The starting design was a nanobody modelled against a BRCT domain-containing protein from a Dehalococcoidia bacterium.

Target sequence: MAEKVETEKLPLAGKEFVITGRLESLSRQEAEEKIKALGGTAKDNVTKKTTYLVRGADPGGTKLVKAQELGTPQIDEKELLRILEGKS

Starting nanobody: QVQLQESGGGLVQAGGSLRLSCAASGNIFSLDVMGWYRQAPGKEREFVAAISRSGITNYADSVKGRFTISRDNAKNTVYLQMNSLKPEDTAVYYCASDMDSYWGQGTQVTVSS

Folding the sequences together gives this model.
């Protein structure tokens, strides 16, 4: 068992997010900054490494199709905010 | 790089049908998801439909049941069958691929009443 003490202590360490569509409670940039502050990463493209696709309003359909093909979990903005405010 | 060429646009009466094609050429082995967006004058570009290489599809609510996206992987071509066309479908239709990294030049679809 390999131990990754530094990165695994942050709540979103090892988590990769892709945001598609418009968020209502915060800007896309604000969401990405909050993700990074918690140790996560934000990317523009869905890959096998993507942890969550965050669906805003009027999401880009090509990213949705890619997420469906790869089995990437999709969350909405409310779920994202809960994660960013989370109790971990 | 990848080039996308749309065809099949034109003028059609309301209730009619059109079939759009988008042929991809160049470094096509990087292509996975292809799709269609549209933009009417004075409006923002909106998603219409997308399809993956394996056939997974997604449609905007405004076109579900009327439009069908399909692809021929051997020809690297994506099709949009548009049925029951309405004047509000009037727009320039753009083909896009690789999660919106490549775009065609657009083809005009005009639906008259």
């Amino acid at each position: 068992m390999a131990e990754k003490v530094e990165t695994e202590k942050l709540p979103l360490a090892g988590k990769e997010f892709v945001i598609t569509g418009r968020l209502e409670s915060l800007s896309r940039q604000e969401a990405e900054e909050k993700i990074k502050a918690l140790g996560g990463t934000a990317k523009d493209n869905v890959t096998k490494k993507t942890t969550y696709l965050v669906r805003g309003a009027d999401p880009g359909g090509t990213k949705l199709v890619k997420a469906q093909e790869l089995g990437t979990p999709q969350i909405d903005e409310k779920e994202l905010l809960r994660i960013l405010e989370g109790k971990s | 790089q990848v080039q996308l060429q749309e065809s099949g646009g034109g003028l059609v009466q309301a209730g009619g049908s059109l079939r759009l094609s988008c042929a991809a050429s160049g470094n096509i082995f990087s292509l996975d998801v292809m799709g269609w967006y549209r933009q009417a004058p004075g409006k923002e570009r909106e998603f219409v439909a997308a399809i993956s290489r394996s056939g997974i599809t997604n449609y905007a609510d405004s076109v579900k049941g009327r439009f069908t996206i399909s692809r021929d992987n051997a020809k690297n071509t994506v099709y949009l069958q548009m049925n029951s066309l309405k004047p509000e479908d009037t727009a320039v239709y753009y083909c896009a691929s690789d999660m919106d990294s490549y775009w065609g030049q657009g083809t005009q679809v005009t639906v008259s009443s």

Residues are numbered sequentially along each chain, without an antibody numbering scheme. All structures and binding outcomes came from computation, and none was measured.

The nanobody lay along the target helix beginning at Gly61. Its Val33, Phe47, Ala50 and Ile56 formed a nonpolar surface against the helix, while Met99 reached toward target Asn45 and Val46 in a neighbouring loop. Binder Asp32 formed a salt bridge with target Lys66, and binder Ser52 and Asp100 hydrogen-bonded to target Glu69 and Thr62, respectively. All mutations below were in the binder.

## Variant 1: Ser52Asn

Ser52Asn lengthened a CDR2 residue that hydrogen-bonded to target Glu69. It was predicted to weaken binding relative to the starting design. The complex could not be modelled reliably, perhaps because the larger amide did not fit where the hydroxyl had.

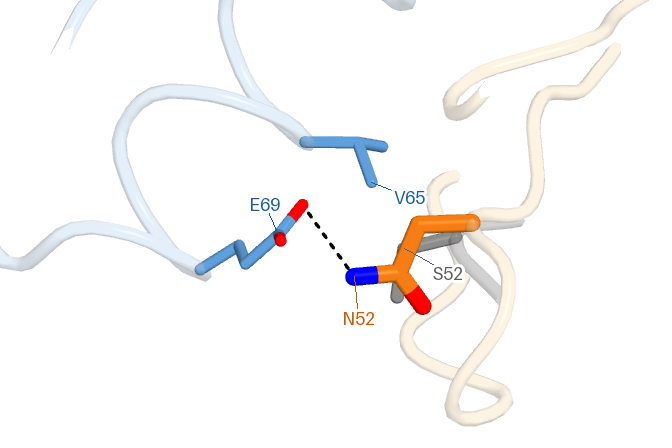
Ser52Asn near target Val65 and Glu69, with the old side chain gray, the new one orange and target residues blue. Here and below, any dashes link polar atoms that lie close in one sampled model; the text follows the consensus of the predictions, so the two can differ.

## Variant 2: Phe29Tyr, Asp32Asn, Thr57Ile

Phe29Tyr changed a residue without steady target contact, Asp32Asn neutralized the partner of target Lys66, and Thr57Ile replaced a residue grazing target Val65 and Gln68. The computed verdict was unfavorable, and the pose was uncertain. Losing the salt bridge may have outweighed any relief of repulsion from nearby target Glu69, although Asp32Asn was not tested alone.

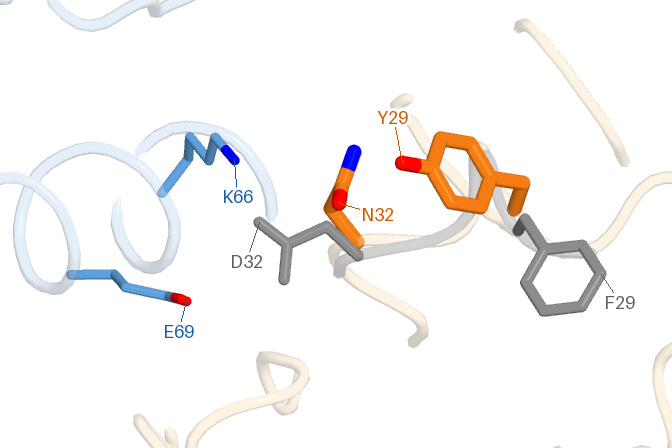
Asp32Asn and Phe29Tyr, overlaid on the earlier pose, with target Lys66 and Glu69.

## Variant 3: Ile28Thr, Ile56Val, Met99Gln

Ile28Thr lay outside the interface, and Ile56Val shortened a side chain resting on target Val65, Gln68 and Glu69. Met99Gln changed the CDR3 residue lodged among target Asn45, Val46, Lys63 and Lys66. The variant was predicted to be a better binder than the starting design, and all three mutations were carried forward.

Thr28 remained uninvolved, and Val56 lost touch with Glu69. Gln99 kept methionine's contacts, adding a hydrogen bond to the Val46 backbone and another from its own backbone to Lys63. A polar tip on a similarly long side chain plausibly helped, though its contribution was not isolated.

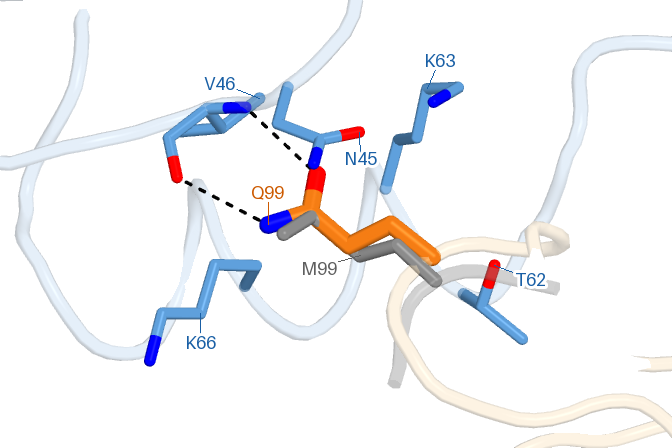
Met99Gln among target Asn45, Val46, Thr62, Lys63 and Lys66.

## Variant 4: Thr57Ile

Thr57Ile, now alone, replaced the CDR2 residue skimming target Val65 and Gln68. It seemed to leave predicted affinity where it was and was not kept. Binder Val56 regained contact with target Glu69, but Ile57 stayed peripheral, probably too distant for its hydrophobicity to matter.

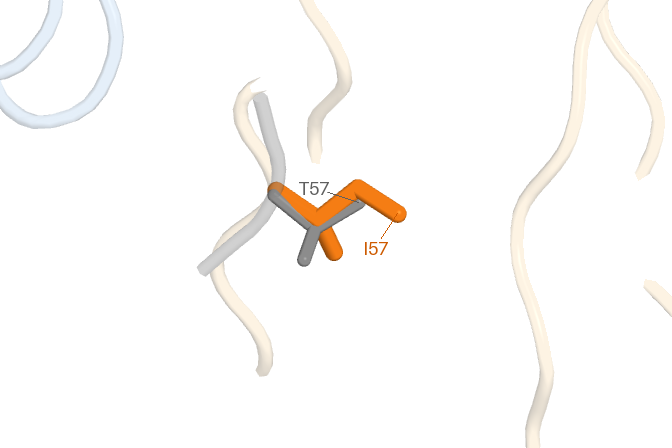
Thr57Ile, with no target residue close enough to be drawn.

## Variant 5: Met34His, Ala50Phe, Asn58Met

Met34His altered a noncontacting residue, Ala50Phe enlarged one lying against target Thr62, and Asn58Met replaced one brushing target Gly61, Leu64 and Val65. Together they greatly weakened predicted binding, and no dependable pose emerged. A ring may not have fitted in alanine's space, though the other mutations could also have contributed.

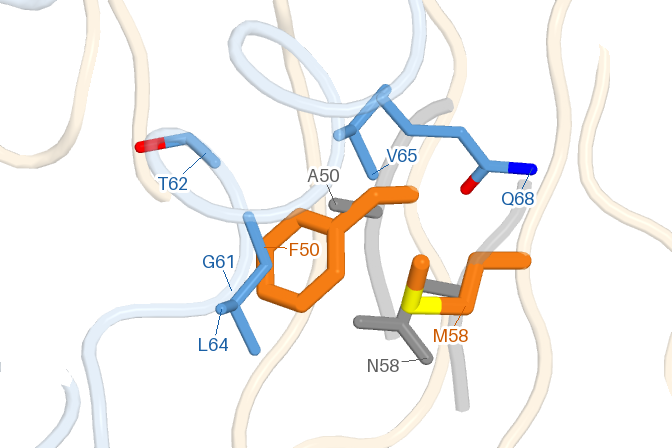
Ala50Phe and Asn58Met with target Gly61, Thr62, Leu64, Val65 and Gln68.

## Variant 6: Val33Thr

Val33Thr put a hydroxyl into a CDR1 side chain touching target Thr62, Val65 and Lys66. The computed verdict was neutral, and valine stayed. Thr33 lost the Lys66 contact while binder Ala50 gained one with Val65. Threonine's similar shape probably preserved most of the fit.

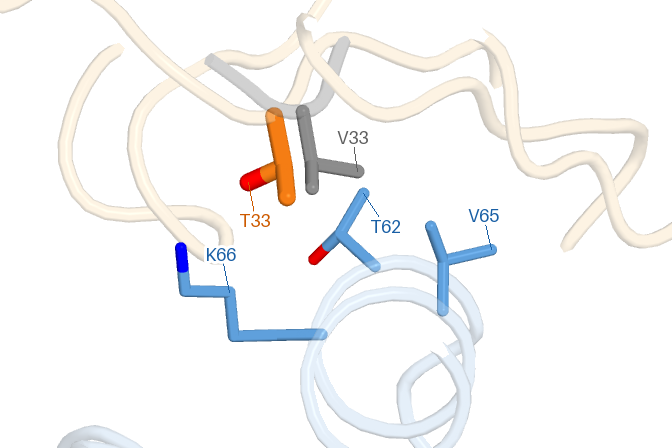
Val33Thr against target Thr62, Val65 and Lys66.

## Variant 7: Gln99Thr

Gln99Thr shortened the residue bridging target Val46 and Lys63. In prediction, the variant looked like a far worse binder than the best design so far. Its placement was unreliable, and threonine was probably too short to fill the site or reach the Val46 backbone.

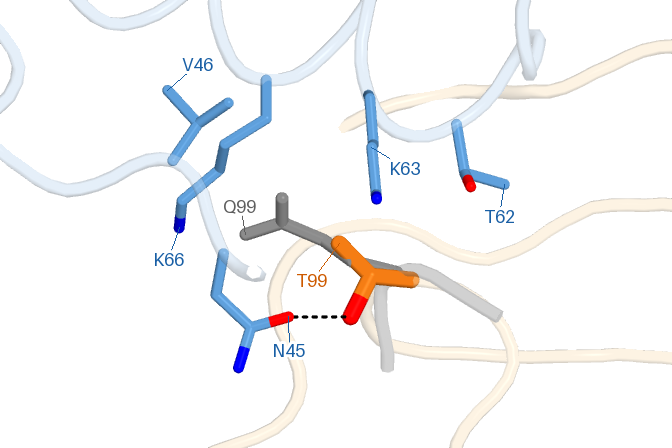
Gln99Thr with target Asn45, Val46, Thr62, Lys63 and Lys66.

## Variant 8: Gln99Tyr

Gln99Tyr put an aromatic ring in the same site between the target's loop and helix. Predicted affinity was lower, though the drop was smaller than with threonine. The pose was again uncertain. Tyrosine had reach, but its rigid ring probably could not reproduce glutamine's fit.

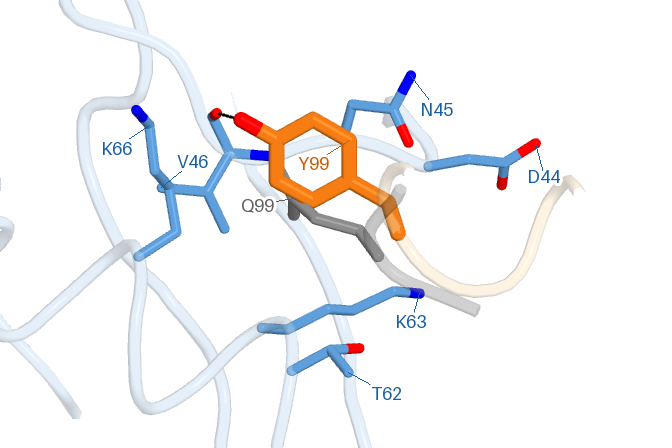
Gln99Tyr with target Asp44, Asn45, Val46, Thr62, Lys63 and Lys66.

## Variant 9: Leu31Val, Thr57Ile, Asn58Leu

Leu31Val changed a noncontacting CDR1 residue, while Thr57Ile and Asn58Leu replaced CDR2 residues that only grazed the target helix. The combination strengthened predicted binding and was carried forward.

Neither Val31 nor Ile57 made steady contact, but Leu58 settled against target Leu64 and Val65. Since Thr57Ile alone had been neutral, covering this hydrophobic patch was the likeliest explanation, although Leu31Val could not be excluded.

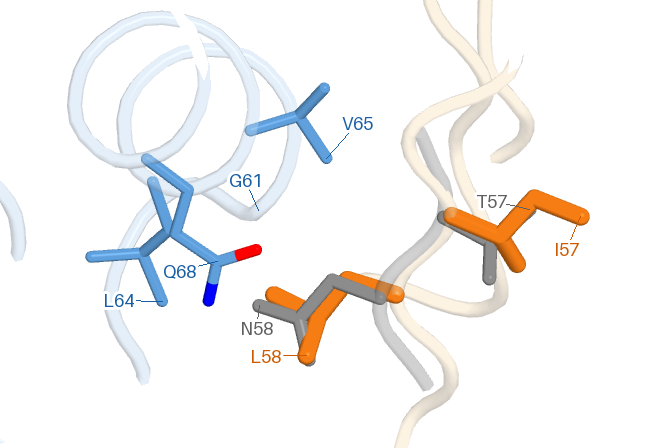
Asn58Leu and Thr57Ile with target Gly61, Leu64, Val65 and Gln68.

## Variant 10: Asp98Asn

Asp98Asn removed a charge from a CDR3 residue at the edge of target Asn45. The computed verdict was favorable, and the mutation was retained. Asn98 had no steady target contact, and although binder Ala50 now met target Val65, the contacts did not clearly explain the gain.

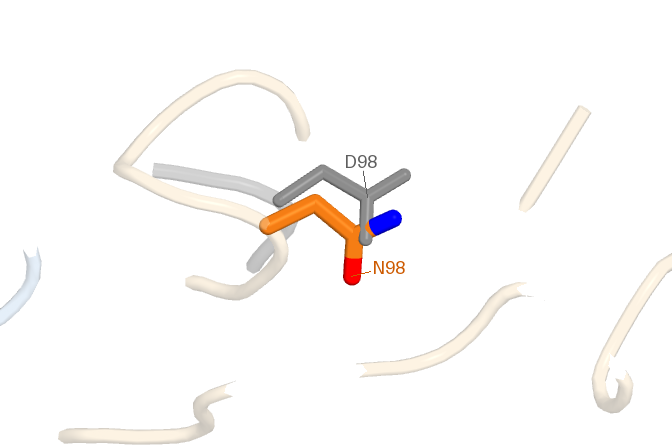
Asp98Asn, with no target residue near enough to be drawn.

## Variant 11: Ser101His

Ser101His enlarged another CDR3 residue in marginal contact with target Asn45. The modelled variant looked like neither a better nor a worse binder than the best design so far and was set aside. His101 made no lasting contact, suggesting that the position contributed little.

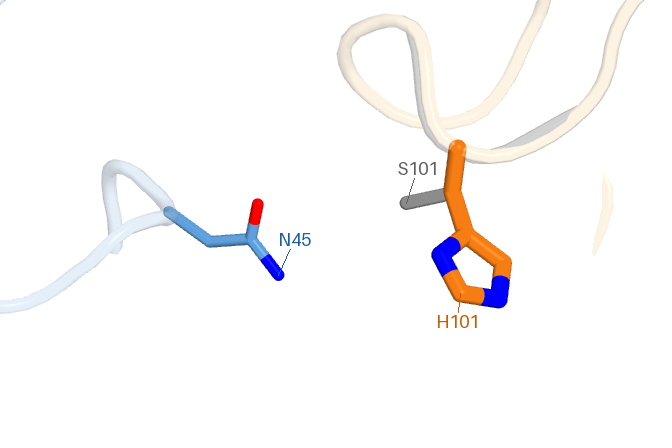
Ser101His near target Asn45.

## Variant 12: Ile57Gln, Leu58Tyr, Gln99Arg

Ile57Gln changed a residue at the fringe of target Val65, Leu58Tyr replaced the one covering Leu64 and Val65, and Gln99Arg replaced the partner of the Val46 backbone. They left predicted affinity far lower, with no trustworthy pose. Arginine may have been repelled by target Lys63 and Lys66, and tyrosine may have crowded the hydrophobic patch, but these effects were not separated.

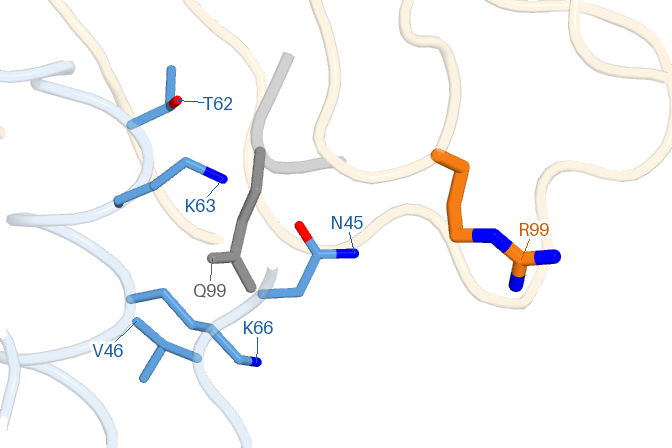
Gln99Arg, overlaid on the earlier pose, with target Asn45, Val46, Thr62, Lys63 and Lys66.

## Variant 13: Asp100Glu

Asp100Glu added one methylene to the CDR3 acid that hydrogen-bonded to target Thr62. It was predicted to strengthen binding and was carried forward.

Glu100 lay against target Gly60 and Thr62, kept hydrogen bonding to Thr62, and reached the backbone of Gly61, Thr62 and Lys63. The backbone of binder Gln99 switched its hydrogen bond from Lys63 to Thr62. The first turn of a helix exposes unpaired NH groups and carries partial positive charge, so the extra length probably let the carboxylate cap it.

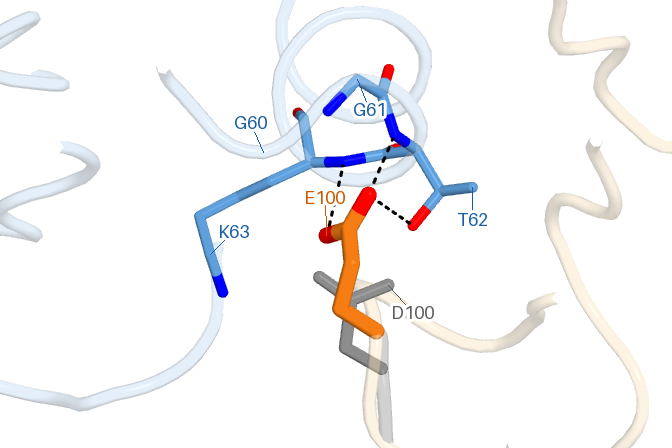
Asp100Glu with target Gly60, Gly61, Thr62 and Lys63.

## Variant 14: Ser54Arg

Ser54Arg replaced a CDR2 serine that hydrogen-bonded to target Glu69. The computed verdict was neutral, and serine stayed. Arg54 rested against Glu69, formed a salt bridge with it and bonded to its backbone. The cost of desolvating and ordering a long side chain may have offset these gains.

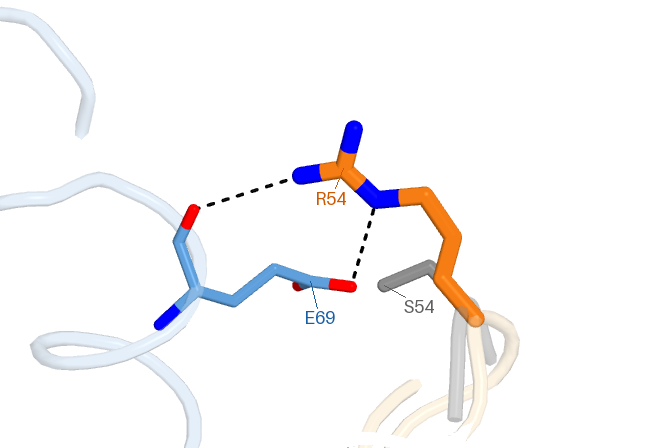
Ser54Arg beside target Glu69.

## Variant 15: Glu100Gln

Glu100Gln removed the charge from the residue bonded to the start of the target helix. The variant was predicted to bind far worse than the best design so far. Gln100 only brushed target Gly60, Thr62 and Lys63, and binder Gln99 lost its backbone bond to Thr62. Because glutamine nearly matches glutamate in size, the carboxylate itself appeared to be what mattered.

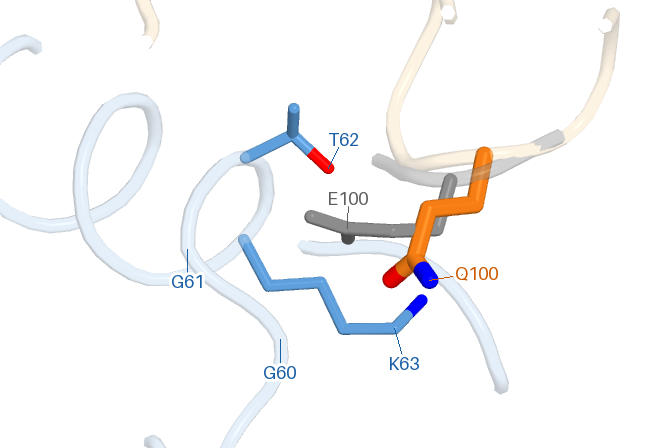
Glu100Gln with target Gly60, Gly61, Thr62 and Lys63.

## Variant 16: Val56Ile

Val56Ile restored the original residue at a position touching target Val65, Gln68 and Glu69. It seemed to leave predicted affinity unchanged, so valine remained. Ile56 touched the same residues, suggesting that either branched side chain sufficed.

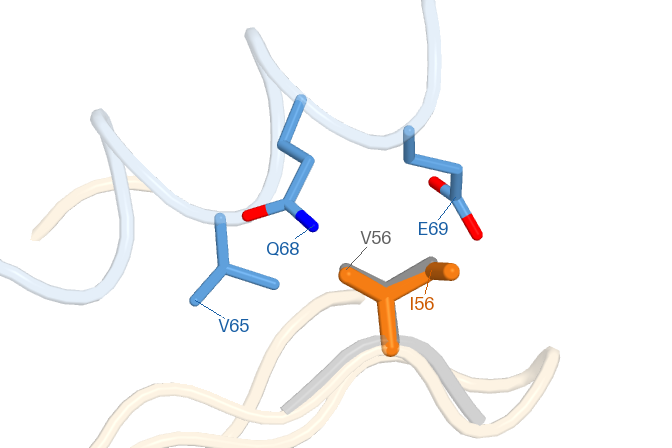
Val56Ile against target Val65, Gln68 and Glu69.

## Variant 17: Ala50Tyr, Ile51Phe, Glu100Leu

Ala50Tyr enlarged the residue against target Thr62 and Val65, Ile51Phe changed one grazing Val65, and Glu100Leu replaced the helix-capping acid. The set sharply weakened predicted binding and yielded no reliable pose. Leucine's side chain cannot accept hydrogen bonds, and the new rings may have added crowding, so the loss could not be assigned to one mutation.

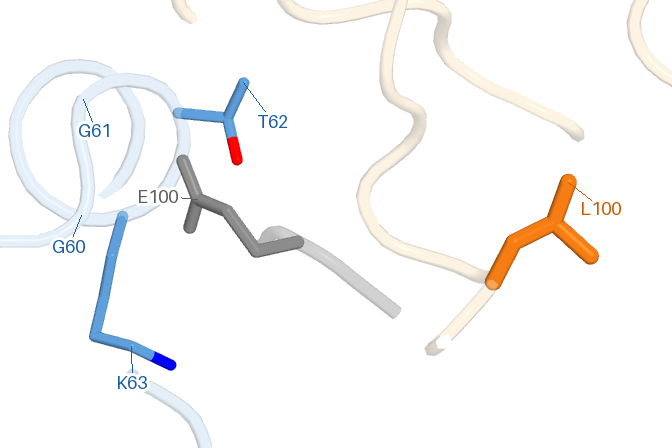
Glu100Leu, overlaid on the earlier pose, with target Gly60, Gly61, Thr62 and Lys63.

## Variant 18: Val33Thr, Ala50Ser, Arg53His

Val33Thr and Ala50Ser added hydroxyls to residues facing target Thr62 and Val65, while Arg53His changed one just within reach of target Glu69. The computed verdict was strongly unfavorable, and the pose was uncertain. Val33Thr alone had been tolerated in an earlier design, so the other mutations, or the burial of two hydroxyls together, may have been responsible.

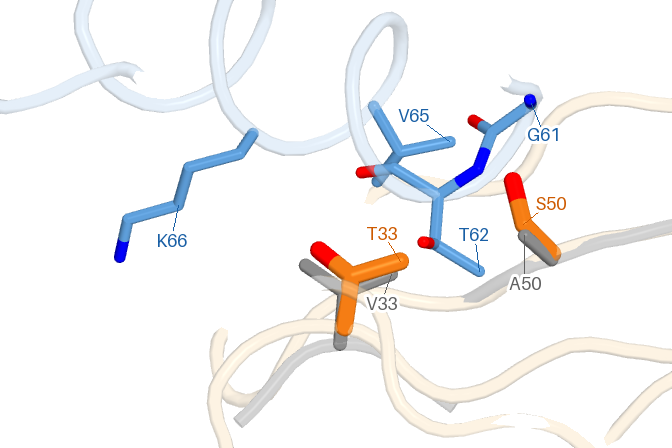
Val33Thr and Ala50Ser, overlaid on the earlier pose, with target Gly61, Thr62, Val65 and Lys66.

## Final design and target preferences

Variant 13 was the best overall, carrying Ile28Thr, Leu31Val, Ile56Val, Thr57Ile, Asn58Leu, Asp98Asn, Met99Gln and Asp100Glu. Its interface was modelled with confidence, and it was predicted to bind far better than the starting design.

Final sequence: QVQLQESGGGLVQAGGSLRLSCAASGNTFSVDVMGWYRQAPGKEREFVAAISRSGVILYADSVKGRFTISRDNAKNTVYLQMNSLKPEDTAVYYCASNQESYWGQGTQVTVSS

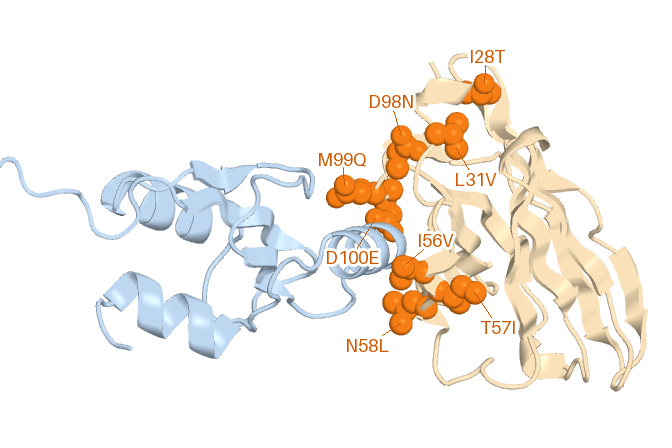
The final complex, with the target pale blue, the binder pale orange and side chains differing from the start as orange spheres.

The predictions favored two CDR3 anchors: glutamate at binder position 100, long enough to cap the target helix at Gly61 to Lys63, and glutamine at 99, bonding to the target Val46 backbone. Along the helix they favored a close, mostly aliphatic surface, with Val33 and Ala50 against target Thr62 and Val65, valine or isoleucine at 56, and Leu58 over target Leu64 and Val65. Framework Phe47 and Tyr37 met target Gly61 but were never varied. Binder Asp32 paired with target Lys66, and Ser52 and Ser54 served target Glu69, where an added salt bridge brought no predicted benefit.

The predictions argued against removing the charge at binder position 100, placing threonine or tyrosine at 99, and lengthening Ser52 to asparagine. With less certainty, because these mutations came in combinations, they also disfavored aromatic rings at 50, arginine at 99 and neutralizing Asp32.